The target is a protein containing DUF4259, a domain of unknown function. The site considered here combines helices and loops, including the N-terminal segment, and presents acidic side chains alongside hydrophobic ones. The binder is a nanobody, and both chains are numbered sequentially rather than by an antibody convention. All structures and outcomes below come from computation, and none from measurement.

Target sequence: MGAWGYGNFENDIVLDWVEDLLDTQDLRLISESINTVLDDSYLDAATASIAVGAIEILAAMQNRPGTEDYDDELEDWINQHKGQGTNLLVTANEALGKILTISELKELWQESENYEDWVKTIKELEERLIL

Starting nanobody: QVQLVESGGGMVQPGGSLRLSCAASGFTFRLYDMSWVRRAPGKGPEWVSVIKARRGTTSYADSVEGRFTISRDNAKNTLYLQMNSLKPEDTALYYCARNVELYGLPSAYWGQGTQVTVSS

Predicted starting complex, target first:
């Protein structure tokens, strides 16, 4: 697993997962990634990173995208699912809270010079899920 | 927490074979590239092989290519190294590793290792 920035798509794990998402027609991969975060097991960095990416896509489906640069295929997939997934928003918000407080992803970023930048990125996503 | 436990080492004569295993727990094994690294007596760590999470693409150090085979079983959270045509220079402590890198800040996790000894 490698990350080259603190942006929600700036790692190879999320980009690989997006390749799988683009082959789907439903929200199952998004809902599964979010719900996996809320299990009682230890939340490893790859699982947390995938969930952050899935939640970013969910926000974009609600017409609340961030500053992430989507390729054309992902943008098309999002447009085809606009307005879907509103039932996931509360769970997504809970998942982001857990990622910020008790995850291997947080532990790794805390050891870097960019921890505050990463926290800000996650909190900005969290705000876009709330009205 | 992340745990990696290597096994399957032992003593073998030149030309022999061994199969190493690495049991992984505490993380979602199928999402990570996994590596074998070895440390010969009096030497630093030497990369041996890697298997990627996506597609299972493999790569090997020149010194072992054609003789060693890395594989994984995601259902069992287990990494393997099949070692054939063993040579005395393969004598080392063998570790499995999970690598994570954020902005070039590596976070490698290694097991305790399993000893392989190749001698007459």
């Amino acid at each position: 697993m490698g990350a080259w920035g603190y942006g929600n798509f700036e790692n190879d794990i999320v980009l690989d997962w997006v390749e799988d998402l683009l082959d789907t027609q439903d929200l199952r991969l998004i809902s599964e990634s979010i719900n996996t975060v809320l299990d009682d097991s230890y939340l490893d960095a790859a699982t947390a990173s995938i969930a952050v990416g899935a939640i970013e896509i969910l926000a974009a489906m609600q017409n609340r995208p961030g500053t992430e640069d989507y390729d054309d295929e992902l943008e098309d997939w999002i447009n085809q699912h606009k307005g879907q997934g509103t039932n996931l928003l509360v769970t997504a918000n809970e998942a982001l809270g857990k990622i910020l407080t008790i995850s291997e992803l947080k532990e790794l970023w805390q050891e870097s010079e960019n921890y505050e930048d990463w926290v800000k990125t996650i909190k900005e996503l969290e705000e876009r899920l709330i009205l | 927490q992340v745990q990696l436990v290597e096994s399957g080492g032992g003593m073998v004569q030149p030309g022999g074979s061994l199969r190493l295993s690495c049991a992984a727990s505490g993380f979602t094994f199928r999402l990570y590239d996994m590596s074998w690294v070895r440390r010969a007596p009096g030497k630093g760590p030497e990369w041996v092989s890697v298997i990627k999470a996506r597609r299972g693409t493999t790569s090997y150090a020149d010194s072992v290519e054609g003789r060693f085979t890395i594989s994984r079983d995601n259902a069992k959270n287990t990494l393997y190294l099949q070692m054939n045509s063993l040579k005395p220079e393969d004598t080392a402590l063998y570790y499995c590793a999970r690598n994570v890198e954020l902005y070039g800040l590596p976070s490698a996790y290694w097991g305790q290792g399993t000893q392989v000894t190749v001698s007459s």

In the starting model, the binder's CDR1 loop lies against target D44 to I50, and CDR2 reaches target D16, E19 and D20. CDR3 meets both the target's N-terminus and the helix carrying E104, L108 and W109. Each variant is made from, and compared with, the running best, initially this design.

Following F27Y, the binder is predicted to bind the target about as strongly as before. Either ring at this CDR1 position rests against target D44, and the added hydroxyl makes no new contact. The running best keeps F27.

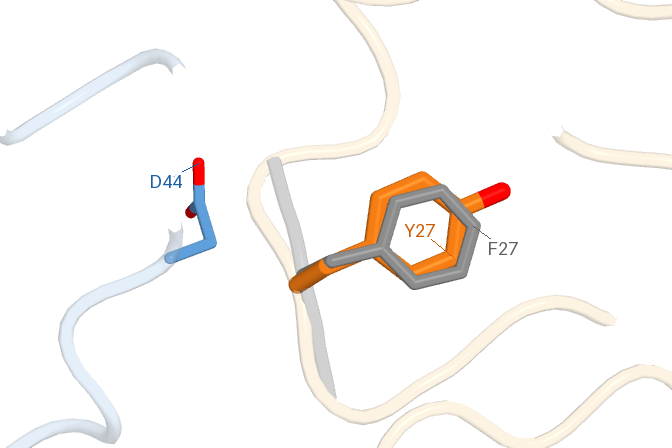
F27Y beside target D44, with the old side chain in gray, the new one in orange and target residues in blue. These views use one predicted model apiece and draw its polar contacts as dashes; only those that persist from model to model count as bonds in the text.

Under L102W, predicted affinity rises sharply. The CDR3 leucine touches target A3, L108 and W109; tryptophan keeps these partners and also reaches target G2, I13 and L105. Binder Y32, D33 and V100 gain contact with target M1 as well. The broad indole probably fills a hydrophobic recess between the N-terminus and the helices that leucine only partly occupies. This variant becomes the running best.

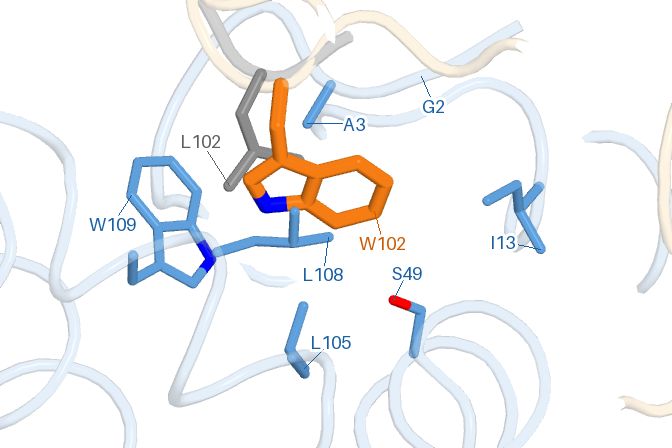
L102W among target G2, A3, I13, L105, L108 and W109.

The R98N variant is expected to be far less able to bind the target. R98, at the base of CDR3, forms a salt bridge with target E104, and asparagine has neither the charge nor the reach to reproduce it. That loss is a plausible cause, although the variant cannot be placed reliably on the target. R98 stays.

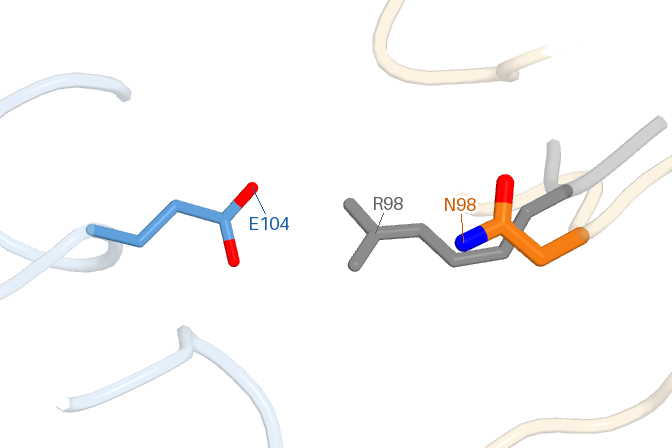
R98N beside target E104.

For W102F, the model indicates impaired binding. Phenylalanine retains target A3, L105, L108 and W109 and touches M1, but gives up G2 and I13. Binder Y32, D33 and V100 also lose their contacts with target M1, and a new hydrogen bond from binder Y103 to target N114 does not compensate. The smaller ring seems to fill the recess less completely, and W102 is retained.

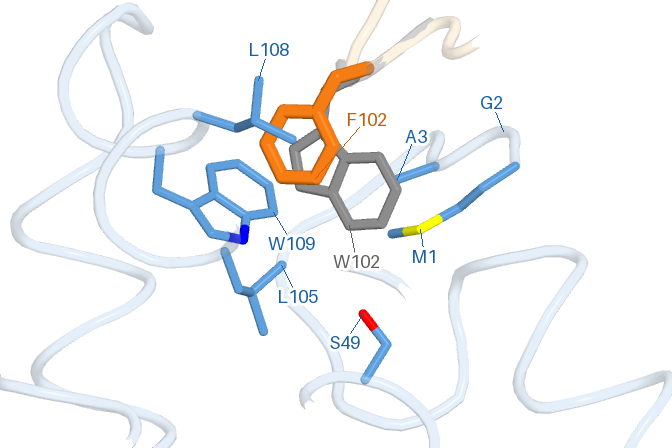
W102F among target M1, G2, A3, L105, L108 and W109.

Following Y103H/S107Y, modelled binding is much weaker. In the running best, Y103 of CDR3 pairs its backbone with that of target A3 and lies against target W4, G5, W109 and N114, while binder S107 only grazes target L108. The variant has no dependable bound structure. A more polar residue at 103 or crowding at 107 could be responsible, but the effects cannot be separated, and neither mutation is kept.

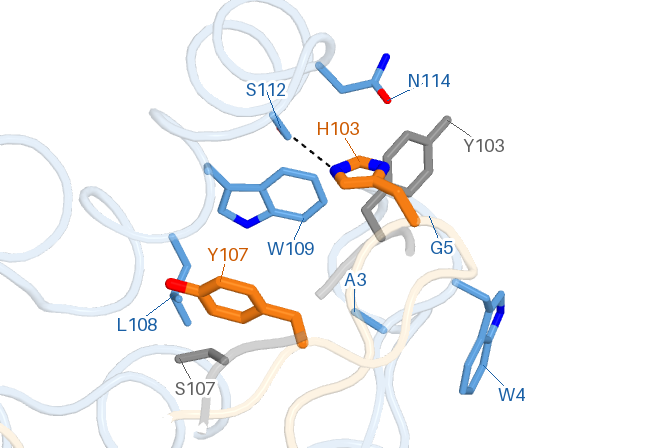
Y103H/S107Y with target A3, W4, G5, L108, W109 and N114.

Under Y32V, computed affinity falls steeply. The CDR1 tyrosine packs against target M1, D44 and A46, and hydrogen-bonds to D44 and the backbone of A45 and A46. The variant's contacts are uncertain, but a short, branched valine probably cannot cover the surface that the ring spans. The mutation is discarded.

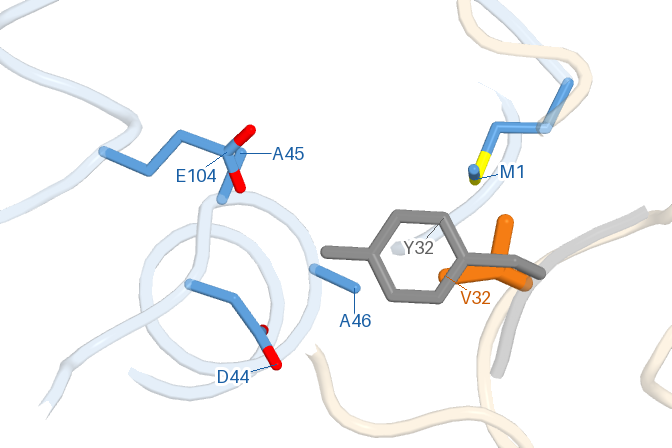
Y32V with target M1, D44, A45, A46 and E104.

The F27I/G104N variant is predicted to leave the binder much less able to bind. It removes the ring resting on target D44 and adds a side chain to a CDR3 glycine that just brushes target A3. Glycine permits backbone shapes that most residues resist, so a distorted loop is one possibility and lost CDR1 packing another. With no reliable placement and two mutations at once, the cause remains open. The running best is unchanged.

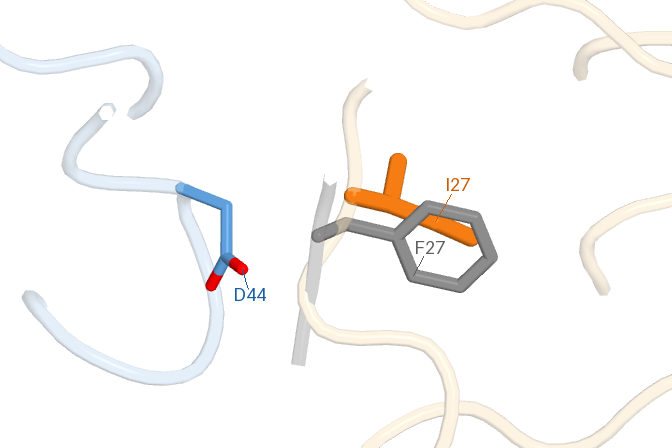
F27I beside target D44.

For R98H/W102Q, the model points to severely impaired binding. A mostly neutral histidine is unlikely to preserve the salt bridge to target E104, and glutamine puts a polar amide where the indole meets target I13, L105, L108 and W109. Either change might suffice, though the model settles on no trustworthy complex to examine. Both are dropped.

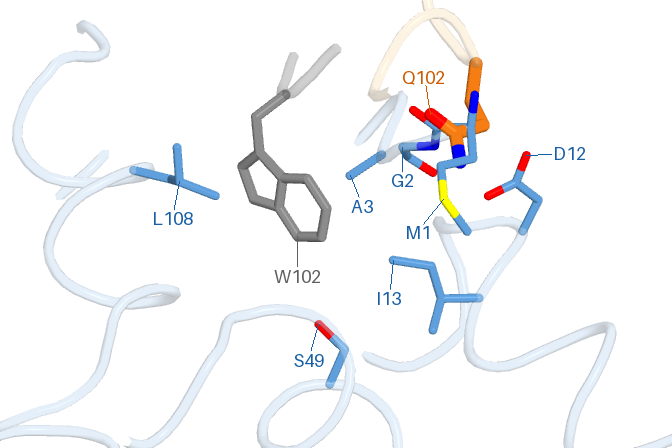
W102Q, with the variant laid onto the earlier design's pose, among target M1, G2, A3, D12, I13, S49 and L108.

Following L31V, the binder is expected to bind far more weakly. L31 in CDR1 covers a small hydrophobic patch formed by target A46 and I50. Valine is also nonpolar, but it is shorter and branches nearer the backbone, so it may fall short of the patch. This remains an inference because the variant's position on the target is unresolved. L31 is kept.

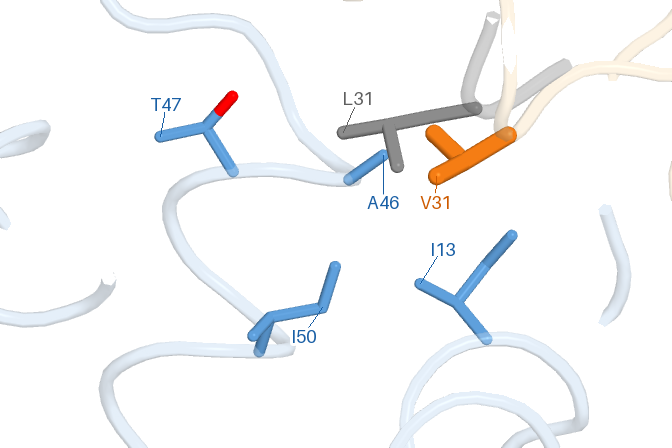
L31V with target I13, A46, T47 and I50.

Under R54H, predicted affinity goes up. In the running best, this CDR2 arginine forms salt bridges with target E19 and D20. Histidine replaces them with a hydrogen bond to D20, while preserving the packing against target D16 and E19 and the hydrogen bond to the D16 backbone. Binder L31 also gains contact with target T47. Surface salt bridges often contribute little, and a compact ring may be less costly to hold in place than a flexible arginine. H54 joins W102 in the running best.

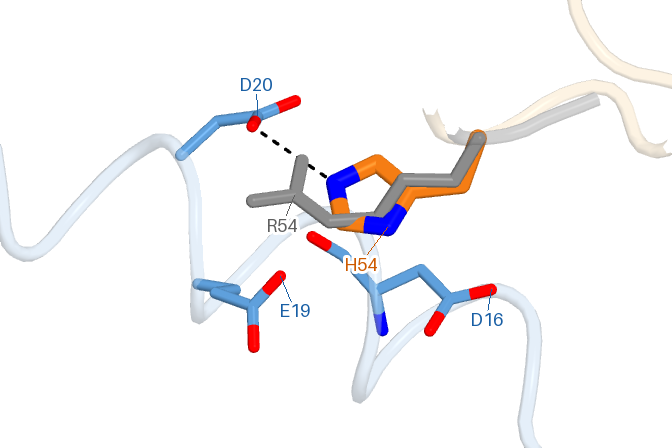
R54H beside target D16, E19 and D20.

The Y32F variant is computed to be better able to bind the target. Phenylalanine keeps the packing against target M1, D44 and A46 while losing the tyrosine's hydrogen bonds. Read alongside Y32V, this suggests that the ring is what matters, and that the hydroxyl's bonds may not repay the cost of removing it from water. F32 is carried forward.

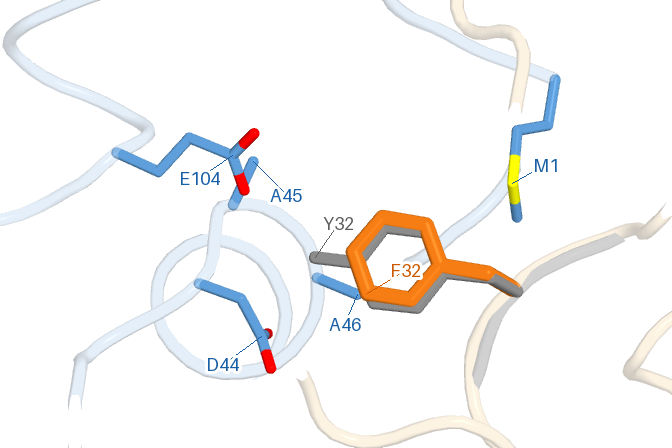
Y32F with target M1, D44, A45, A46 and E104.

For W102Y/S107H, the model returns greatly impaired binding. Tyrosine at 102 gains a hydrogen bond to target S49 but, like phenylalanine, loses target G2 and I13. Histidine at 107 makes more contact than serine, lying against target L108 and E111 and hydrogen-bonding to the latter. Given W102F, loss of the indole is the likelier cause, although this pair does not isolate it. The variant is set aside.

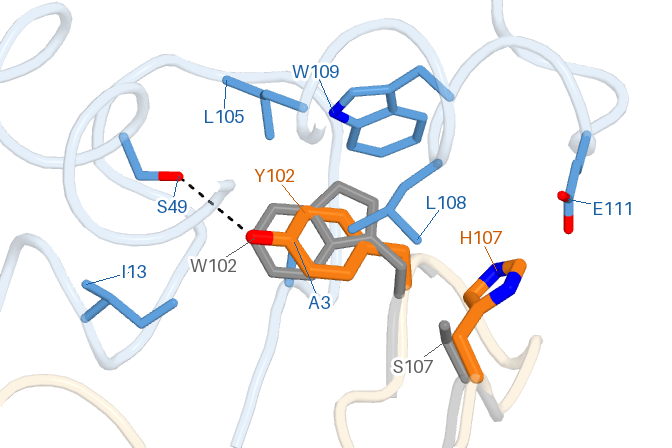
W102Y/S107H among target A3, I13, S49, L105, L108, W109 and E111.

Following Y103L/S107H, the binder is predicted to bind more strongly. Leucine preserves the backbone hydrogen bond to target A3 and the packing against target W4, G5, W109 and N114, so these contacts do not require an aromatic ring. H107 again engages target L108 and E111, while the binder's own L105 loses touch with target S112. The added histidine contacts may explain the gain, but neither mutation is tested alone. Both enter the running best.

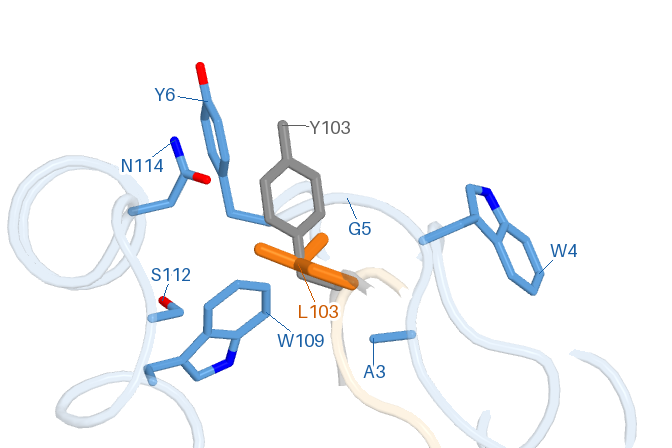
Y103L among target A3, W4, G5, Y6, W109, S112 and N114.

Under L31Y/E101W, modelled affinity goes down. Y31 touches target A46, T47 and I50 just as leucine does, and W101 in CDR3 keeps the backbone hydrogen bonds to target M1 and A3. The larger side chains thus find no new partners, while binder L103 loses target N114. These small differences do not clearly explain the decline or assign it to either mutation. Neither is adopted.

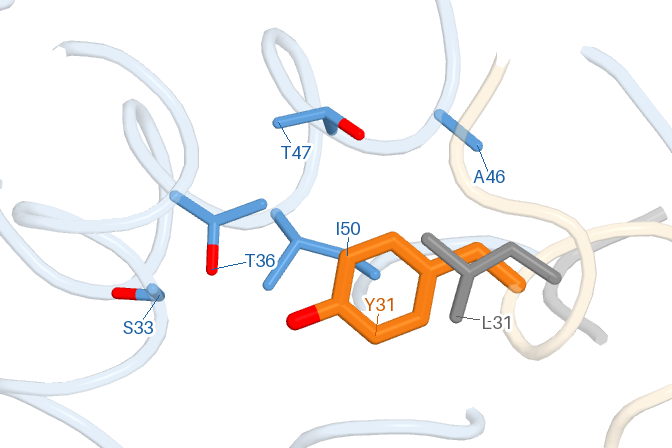
L31Y with target S33, T36, A46, T47 and I50.

The T28R variant is expected to be about as able to bind as the running best. The CDR1 threonine hydrogen-bonds through its side chain to target D44 and T47. Arginine trades these bonds for contact with target T36 and a salt bridge to target D40, while the backbone hydrogen bond to D44 survives. Gains and losses appear to cancel, and T28 stays.

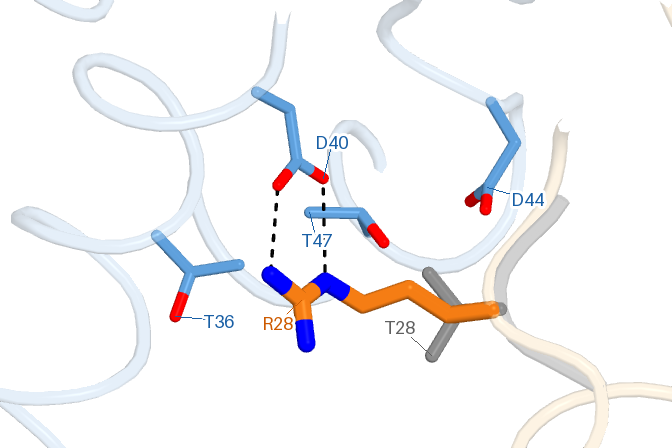
T28R with target T36, D40, D44 and T47.

For W102V, the prediction is strongly impaired binding. Valine reaches only target L108 and W109, presumably leaving much of the recess empty. Binder F32 and D33 lose contact with target M1, and D33 now sits near target D12, where the negative charges may repel. The running best keeps W102.

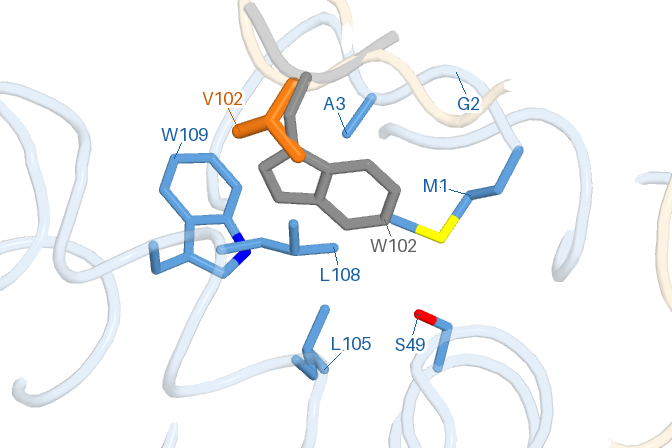
W102V among target M1, G2, A3, L105, L108 and W109.

Following F27R, computed binding is far weaker. Arginine leaves target D44 to touch T36 and form a salt bridge with D40. Binder T28 still touches target D44, but loses its backbone hydrogen bond to that residue and its hydrogen bond to target T47; binder L31 also parts from T47. T28R reaches the same new partners with no apparent penalty, so the damage here probably comes from unseating CDR1. F27 is retained.

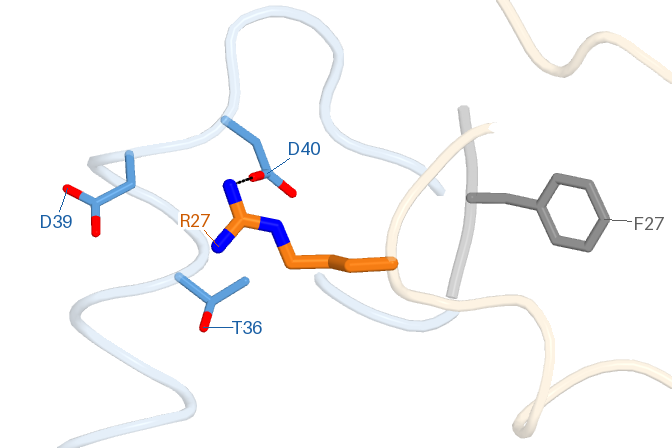
F27R, with the old binder laid onto the new pose, near target T36, D39 and D40.

The best design overall is Y32F/R54H/L102W/Y103L/S107H. It is predicted to bind far better than the starting nanobody, and its interface is modelled with confidence.

Final nanobody: QVQLVESGGGMVQPGGSLRLSCAASGFTFRLFDMSWVRRAPGKGPEWVSVIKAHRGTTSYADSVEGRFTISRDNAKNTLYLQMNSLKPEDTALYYCARNVEWLGLPHAYWGQGTQVTVSS

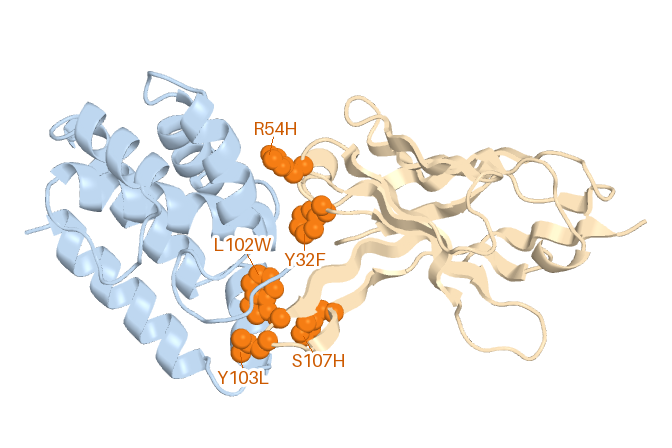
The final complex, with the target in pale blue, the binder in pale orange and side chains that differ from the start as orange spheres.

Against this target, the predictions favor above all a tryptophan at binder position 102, bridging the target's N-terminus and the hydrophobic faces of its helices. On either side, binder residues 101 and 103 pair with the target's N-terminal backbone. Leucine at 103 is favored in combination with histidine at 107, which reaches target E111, and arginine is preferred at 98, opposite target E104. In CDR1, the preferred pattern is an aromatic ring at 27, a backbone hydrogen bond from 28 to target D44, leucine at 31 and phenylalanine at 32. In CDR2, histidine at 54 suits the acidic helix better than arginine, with binder R55 supplying a salt bridge to target E19.

The predictions disfavor smaller side chains at binder position 102, even aromatic ones, as well as valine at 31 or 32, loss of the arginine at 98, and bulky rings introduced together at 31 and 101. They also give no support to adding positive charge simply because the target is acidic: a new salt bridge to target D40 brings no gain from binder position 28, and from position 27 it accompanies a large predicted loss as CDR1 gives up contacts with target D44 and T47.